# Designing a two-helix minibinder against an archaeal glycosyltransferase 2-like domain

The target is a glycosyltransferase 2-like domain-containing protein from Archaea, and the sequence shown may be one domain of it. Enzymes of this broad family typically transfer a sugar from an activated donor to an acceptor molecule.

Target sequence: MKFLSIIIPAHNEEKNIEKTIRDIFLEVRNVEVIVVCNNCSDKTFYVVGKIENKNILNLDINKNIGKGGAILEGLKYAKGEYIGYVDADGAFYVEDITRLVKELKDYDCVIGSKWINNSFFNVNEGFFKKIFGRIWNLFVNFLFNLKIRDSQAGMKFFRKEVLKKIDLKSFYCRGFDFDVELLHKVKKKKFKIKEILVKIKNLDKKSSFSYKSVFFMFINILKYKFLKSKKV

The site combines several surfaces. Phe45, Tyr46, Gly49, Lys50 and Tyr77 lie in helices, and a strand runs from Leu57 to Ile61. Loops contribute Asn39 to Lys43, along with Ile51, Glu52 and Asn62. A binder therefore meets aromatic rings and greasy patches set among charged and polar groups.

The starting design is a 78-residue minibinder.

Starting sequence: MSKRPLNVAEQIAYNRLLPRVQRLAPEGAEALFSAYREGNRGDGLNVEEVRAFMRRFRARYGHELTADEREVLAMLIA

Computed backbone of the complex, before any changes:
């Protein structure tokens, strides 16, 4: 398997991050992990720093740069022929990494999807979060003609050359809307994207869902579409 | 007193050494974490507190470090 760089944007994940990292190294042999601790107030940076593994880069950012900002920061250090990102919370199955990365032989970008071939009721998320996730996906598909059922799933992998062709310095979206801008730029460059069904673990984890955050995501993606994206 | 967080190179050195600090001087690892939490009130780890600890650690445990670890430590405290 080609060398894989996995970026993990982390915010206050002290309880989950060590297991997530260890499970990755058990599943994937030719890998580096780049943890970007984004404005953490807990022990996340310390927990990662105690892991004795030369293939881990652990970065601490003392201000909130958003999920997208953390991924962009980690991309500066990624050395892999394949590059991607996963969530820090351990909700994904590490076996899905291998399944998705395998498809990079035939596709330029491979993304996980909770919604492909799944009913609304089979997705393991809170009811209102599921509704807003579906509305969000319909909205961004309409705006950008992505033809992607789940733009927000936490696993995405790319051939290195895809990220070289995209101007990483021109990204406007830095939060959870970053995924939409990324896929839009990939689509505009005519790269091939494949969606693969992934499962999410049933974690008893308090949601950070906020109606204000969702509102600002909608506003910000509209600003991107109509004010920023014409020069891509 | 001038406070700044560790830059990226310093963070790499810190993370390379932290497992050895934990094994040789476990109370020191918790002291470094306490300094991290105090510094994270907007500034991150105070580089001078980390360097002061690492100089004391070198004086007491430097002979138990590998050549590579001594080089990393020297870079951090420079």
């Amino acid at each position: 398997m080609k060398f894989l760089s996995i970026i993990i944007p982390a915010h206050n994940e002290e309880k989950n991050i060590e297991k997530t990292i260890r499970d990755i190294f058990l599943e994937v042999r030719n890998v580096e992990v780049i943890v970007v601790c984004n404005n953490c107030s807990d022990k996340t940076f310390y927990v990662v720093g105690k892991i004795e593994n030369k293939n881990i880069l652990n970065l601490d950012i003392n201000k909130n740069i958003g999920k997208g900002g953390a991924i962009l920061e980690g991309l500066k250090y990624a050395k892999g022929e394949y590059i991607g990102y996963v969530d820090a919370d351990g909700a994904f199955y590490v076996e899905d990494i291998t399944r998705l990365v395998k498809e990079l032989k035939d596709y330029d970008c491979v993304i996980g999807s909770k919604w492909i071939n799944n009913s609304f009721f089979n997705v393991n998320e809170g009811f209102f979060k599921k509704i807003f996730g579906r509305i969000w996906n319909l909205f961004v598909n309409f705006l950008f003609n992505l033809k992607i059922r789940d733009s927000q799933a936490g696993m995405k992998f790319f051939r290195k050359e895809v990220l070289k062709k995209i101007d990483l310095k021109s990204f406007y979206c830095r939060g959870f809307d970053f995924d939409v801008e990324l896929l839009h730029k990939v689509k505009k460059k005519k790269f091939k994207i494949k969606e693969i069904l992934v499962k999410i673990k049933n974690l008893d984890k308090k949601s950070s869902f906020s109606y204000k955050s969702v509102f600002f995501m909608f506003i910000n993606i509209l600003k991107y579409k109509f004010l920023k994206s014409k020069k891509v | 007193m001038s406070k700044r967080p560790l830059n990226v190179a310093e963070q790499i050195a810190y993370n390379r050494l932290l497992p050895r600090v934990q094994r040789l001087a476990p109370e020191g690892a918790e002291a470094l974490f306490s300094a991290y939490r105090e510094g994270n009130r907007g500034d991150g780890l105070n580089v001078e507190e980390v360097r002061a600890f690492m100089r004391r650690f070198r004086a007491r445990y430097g002979h138990e470090l590998t050549a590579d670890e001594r080089e990393v430590l020297a870079m951090l405290i420079a």

Two of its helices face the target. On helix 1, Gln11 and Asn15 combined hydrogen bonds with packing, Ile12 covered Leu57, and Leu18 sat against Tyr46, Gly49 and Lys50. On helix 2, Phe33 lay on Lys43 and Tyr46, while Tyr36 contacted Phe45 and Asp60. Nothing here was tested at the bench: the structures and the effects on binding alike are model predictions.

## 1. Q11L

The first candidate carried the mutation Q11L in helix 1 and was predicted to lose a great deal of affinity against the starting design, which stayed the best design so far. The binder's Gln11 had packed on the target's Asp60 while its side chain hydrogen-bonded to that residue's backbone. With leucine, the model could not place the complex with confidence, so no new contacts can be read. A likely reason is that leucine's side chain cannot form the hydrogen bond.

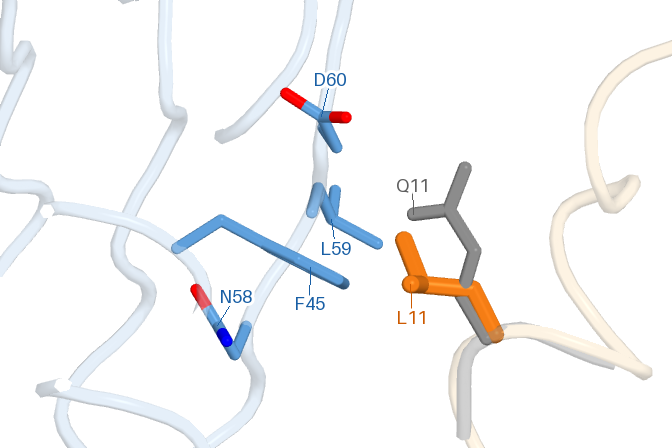
Q11L laid onto the earlier design's pose, with the old side chain in gray, the new one in orange and the target's Phe45, Asn58, Leu59 and Asp60 in blue. Here and below, any dashes link polar atoms that lie close in one sampled model; the text follows the consensus of the predictions, so the two can differ.

## 2. N15F

The next candidate, N15F, also changed helix 1 and came out far behind in the prediction; the starting design was kept. The binder's Asn15 had hydrogen-bonded to the target's Asn58 and packed against Phe45, Gly49 and Asn58. The phenylalanine version gave no reliable placement. Phenylalanine is much larger than asparagine and lacks its polar amide, so it probably suited this mixed, close-packed spot poorly.

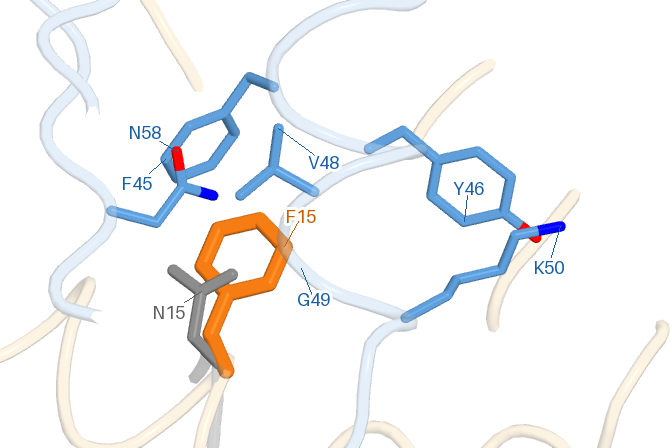
N15F laid onto the earlier design's pose, near the target's Phe45, Tyr46, Gly49, Lys50 and Asn58.

## 3. N15Y/F33K

This candidate joined N15Y in helix 1 to F33K in helix 2. The pair was predicted to be severely damaging, and the starting design remained the reference. Asn15 had the contacts just described, while the binder's Phe33 had covered the target's Lys43 and Tyr46. Neither new side chain could be placed with confidence. Lysine at 33 would bring a positive charge towards the target's own Lys43, a plausible source of trouble, but the two mutations cannot be separated here.

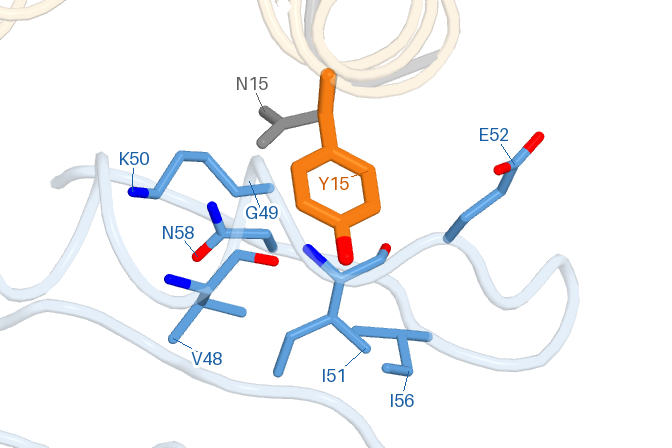
N15Y laid onto the earlier design's pose, near the target's Gly49, Lys50, Glu52 and Asn58.

## 4. F33G

Here F33G stood alone, and it was expected to reduce affinity, by a plain rather than a drastic margin. It was not carried forward. Glycine kept only marginal contact with the target's Lys43 and Tyr46, where phenylalanine had packed. Nearby, the binder's Glu30 formed a salt bridge with Lys43 and Arg37 packed on the same lysine, while Pro19 lost its contact with Lys50. The new contacts apparently did not make up for the missing aromatic side chain.

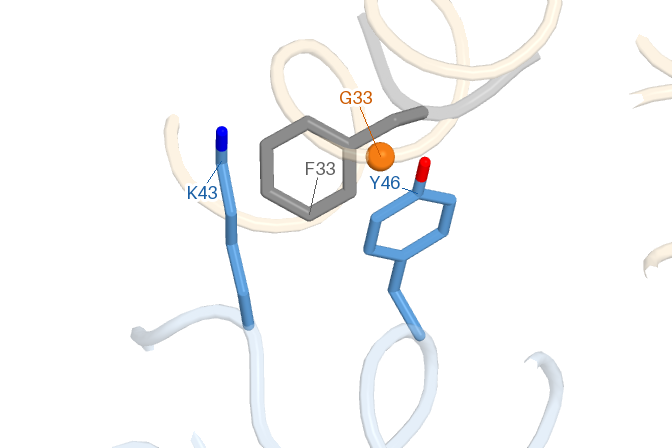
F33G beside the target's Lys43 and Tyr46.

## 5. A29V

The mutation A29V, at the binder's Ala29 in helix 2, gave a predicted loss of plain size, so the starting design was retained. Alanine had only grazed the target's Tyr46, and valine made no lasting contact at all. The changes lay mostly in helix 1. Leu18 lost its packing on Tyr46 and Lys50, and Asn15 exchanged its bond to the Asn58 side chain for one to that residue's backbone. Ile12 did gain contact with Tyr77. Valine's extra bulk may have nudged the helices out of their earlier fit.

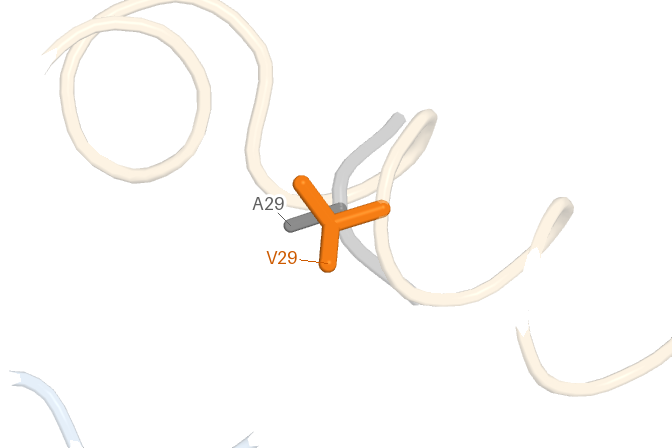
A29V, with the old binder laid onto the new pose and no target residue close enough to be drawn.

## 6. F33Y

The candidate F33Y was predicted to be tolerated, ranking about level with the starting design, which stayed in place. Tyrosine packed on the target's Lys43 and Tyr46 just as phenylalanine had. The two side chains share an aromatic ring, which probably explains the similar result; the added hydroxyl brought no new recorded contact.

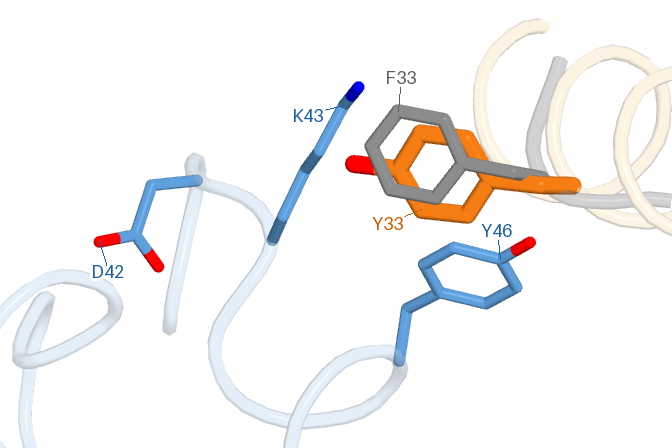
F33Y beside the target's Asp42, Lys43 and Tyr46.

## 7. R41Y

The mutation R41Y, near the end of helix 2, was predicted to be advantageous by a plain margin. It was carried forward, making this candidate the best design so far. The contacts do not explain the gain. Neither the original arginine nor the new tyrosine held a steady contact with the target, and the one recorded change elsewhere was a loss, as the binder's Pro19 no longer packed on Lys50.

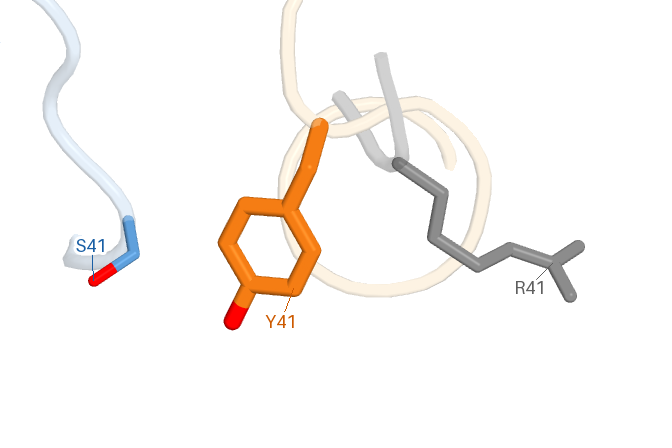
R41Y, with the target's Ser41 drawn nearby.

## 8. F33Q/D43N

Built on the Tyr41 design, this candidate paired F33Q in helix 2 with D43N in the loop after it. A large predicted loss followed, and the Tyr41 design was kept. Phe33 had still been packing on the target's Lys43 and Tyr46, and the binder's Asp43 had used its backbone to hydrogen-bond with the target's Asn62. Neither replacement was placed reliably. Glutamine is polar and has no ring to lay over Tyr46, which may have contributed, but the share due to each mutation is unknown.

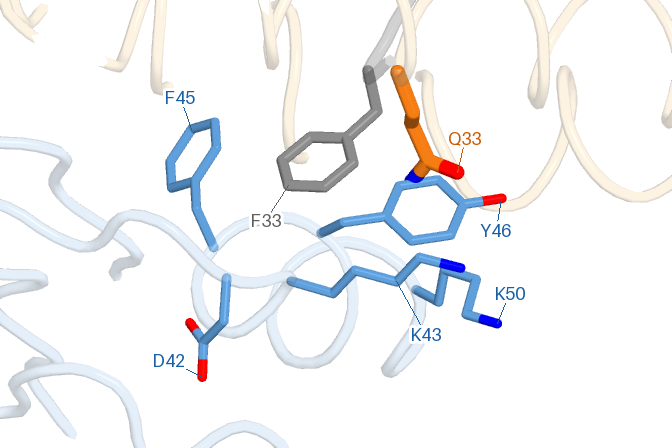
F33Q laid onto the earlier design's pose, near the target's Lys43, Phe45, Tyr46 and Lys50.

## 9. F33W

With F33W alone, the candidate came out ahead in the prediction by a plain margin and became the best design so far, now carrying Trp33 and Tyr41. Tryptophan kept the packing on the target's Lys43 and Tyr46, and the binder's Glu30 gained a hydrogen bond to Tyr46. Its larger aromatic surface probably covers this patch more fully than phenylalanine does.

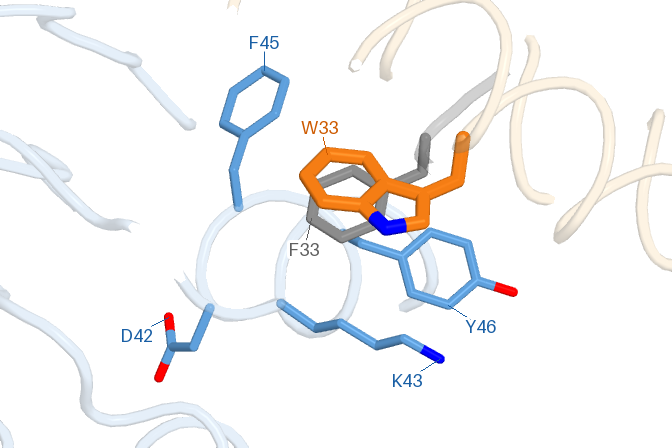
F33W beside the target's Asp42, Lys43, Phe45 and Tyr46.

## 10. I12M/A29P

This candidate combined I12M in helix 1 with A29P in helix 2, and it fell far behind in the prediction. The Trp33/Tyr41 design was retained. The binder's Ile12 had packed on the target's Leu57, and Ala29, which only grazed Tyr46 at the start, now packed on it. Both contacts became unreadable because the model was unsure of the pose. Proline's rigid ring may have disturbed helix 2, though the test cannot say which mutation did the harm.

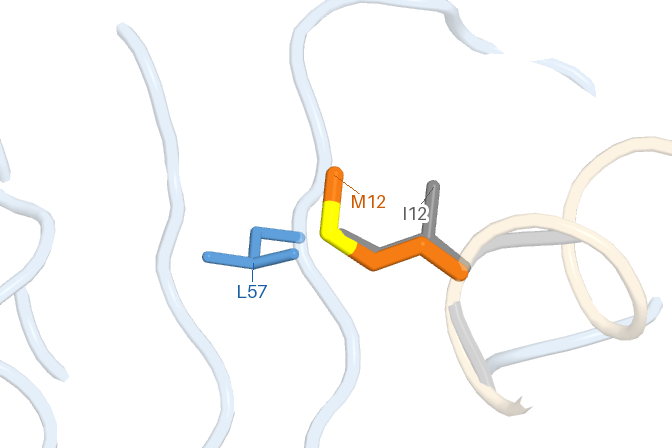
I12M laid onto the earlier design's pose, near the target's Leu57.

## 11. Q11K

The mutation Q11K was predicted to be strongly damaging, and the best design so far did not change. Here the model did show what became of the contacts. Lysine still hydrogen-bonded to the backbone of the target's Asp60, but the packing that Gln11 had made on Phe45 and Asp60 was gone. Val8 also lost Tyr77, and Ala29 lost Tyr46. The hydrogen bond alone was apparently not enough without the surrounding packing.

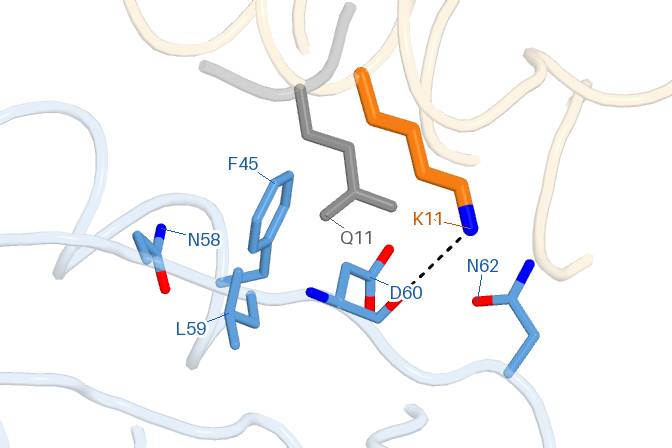
Q11K beside the target's Phe45, Asn58, Leu59 and Asp60.

## 12. N15Y/Y41W

In this candidate N15Y was joined by Y41W, and the predicted loss was again large. The Trp33/Tyr41 design stayed in front. Asn15 had been packing on the target's Phe45 and Asn58 and hydrogen-bonding to Asn58, whereas Tyr41 had no steady contact to lose. No dependable pose emerged for either new side chain. Tyrosine's bulk at position 15 is a reasonable suspect, but Y41W was never tried alone.

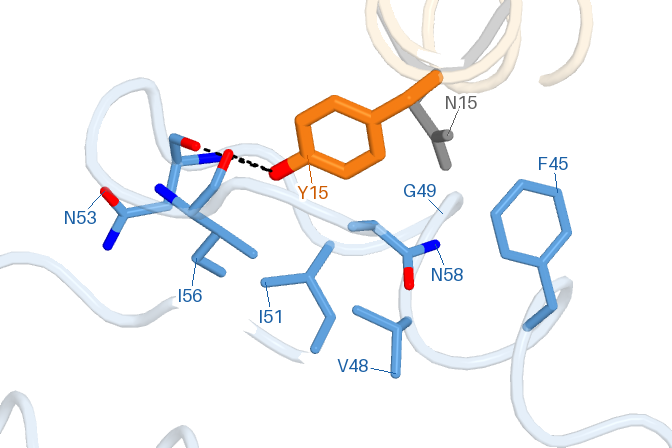
N15Y near the target's Phe45, Gly49, Ile51 and Asn58.

## 13. N15Q/Y36M

This candidate put N15Q in helix 1 and Y36M in helix 2, and it too was predicted to bind far more weakly, leaving the reference as it was. The binder's Tyr36 had packed on the target's Phe45 and hydrogen-bonded to Asp60, while Asn15 had kept its contacts with Phe45 and Asn58. Neither replacement was confidently placed. Methionine lacks tyrosine's hydroxyl, so losing the Asp60 bond may have mattered. Glutamine keeps the amide of asparagine but is longer, and its own effect remains unresolved.

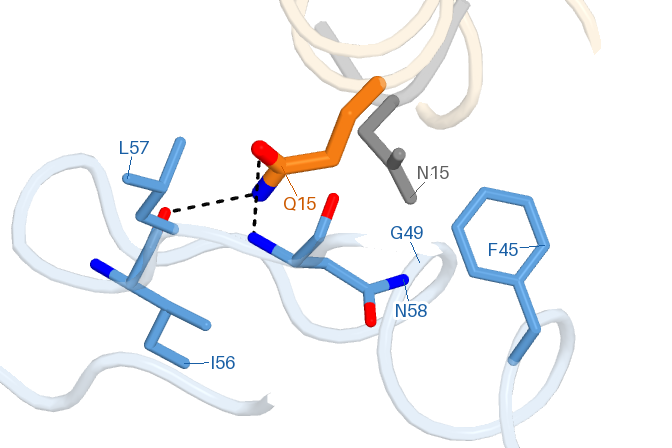
N15Q near the target's Phe45, Gly49, Leu57 and Asn58.

## 14. Q22R/W33F

Here Q22R in helix 1 was combined with W33F in helix 2. The candidate was expected to reduce affinity greatly and was set aside. Arg22 did gain contacts, hydrogen-bonding to the backbone of the target's Gly49 and packing on Glu52, where Gln22 had only brushed Lys50. Phe33, however, packed on Tyr46 and Gly49 and no longer on Lys43. The whole pose shifted, and the binder's Gln11, Tyr14 and Asn15 all lost Phe45, although helix 1 picked up contacts with Leu57, Leu59 and Tyr77. W33F alone would simply restore the earlier Tyr41 design, which trailed by less, so Q22R or the pairing probably added to the loss.

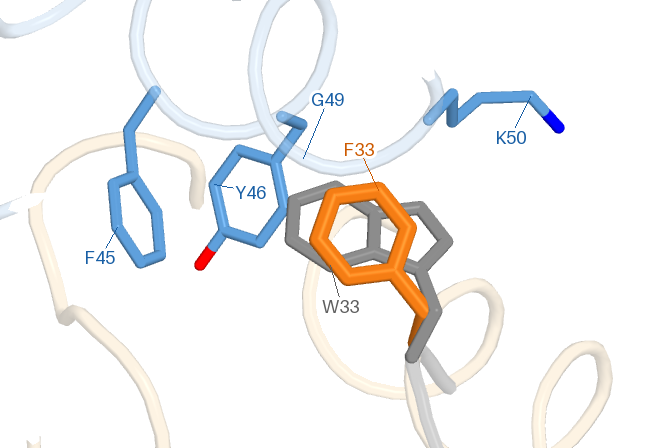
W33F, with the old binder laid onto the new pose, near the target's Phe45, Tyr46, Gly49 and Lys50.

## 15. P19L/Y41R

This candidate paired P19L in helix 1 with Y41R, which returned position 41 to its original arginine. Together they were predicted to enhance affinity by a plain margin, and the candidate became the best design so far. Leu19 packed on the target's Lys50 and Glu52, where Pro19 had touched only Glu52. Arg41 now hydrogen-bonded to the backbone of Cys40 and packed on Asn62. Gln22 gained packing on Lys50 and a hydrogen bond to its backbone. In exchange, Gln11 and Asn15 lost Phe45, and Glu30 lost its bond to Tyr46. The added contacts may outweigh those losses, but neither mutation can be credited alone.

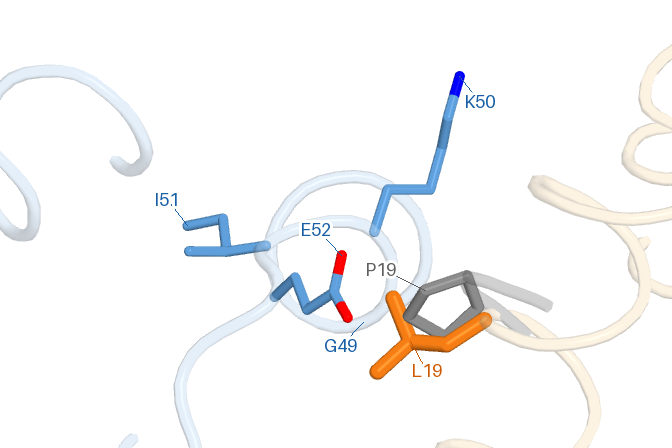
P19L beside the target's Gly49, Lys50, Ile51 and Glu52.

## The best design overall

The P19L/Y41R candidate finished as the best design of the run, with a large predicted gain over the start and a confidently modelled interface. It differs from the starting sequence at only two positions, Leu19 and Trp33, since Arg41 was restored.

Final sequence: MSKRPLNVAEQIAYNRLLLRVQRLAPEGAEALWSAYREGNRGDGLNVEEVRAFMRRFRARYGHELTADEREVLAMLIA

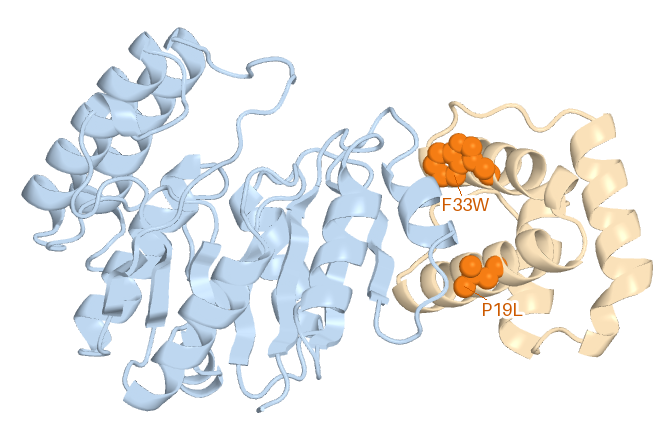
The whole final complex, with the target in pale blue, the binder in pale orange, and the side chains that differ from the start, Leu19 and Trp33, as orange spheres.

## What this target wants from a binder

The predictions favor a broad aromatic side chain at position 33, over the target's Lys43 and Tyr46. Tryptophan came out ahead of phenylalanine, tyrosine matched phenylalanine, and glycine fell behind. Lysine and glutamine appeared only in pairs that fared badly, so the case against them is suggestive.

On helix 1, the predictions favor keeping Gln11 and Asn15. Position 11 seems to need both a hydrogen bond to the Asp60 backbone and good packing: leucine cannot make the first, and lysine lost much of the second. Position 15 appears to want a small amide side chain facing Asn58. Phenylalanine was strongly disfavored on its own, while tyrosine and glutamine were tested only alongside other mutations.

Around these sit supporting contacts. Ile12 covers Leu57, Leu18 packs on Tyr46, Gly49 and Lys50, and Tyr36 joins packing on Phe45 to a hydrogen bond with Asp60. Ala29 is best left small, since valine was predicted to cost affinity; proline there remains untested by itself.

Two positions stay open. Leucine at 19 offers greasy contact with Lys50 and Glu52, but its benefit arrived together with Arg41. At 41, tyrosine helped in one background and arginine belonged to the winning pair in another, so the best choice may depend on its neighbors. Above all, the predictions advise against gaining a local contact at the expense of the overall pose, as the Q22R/W33F candidate suggests.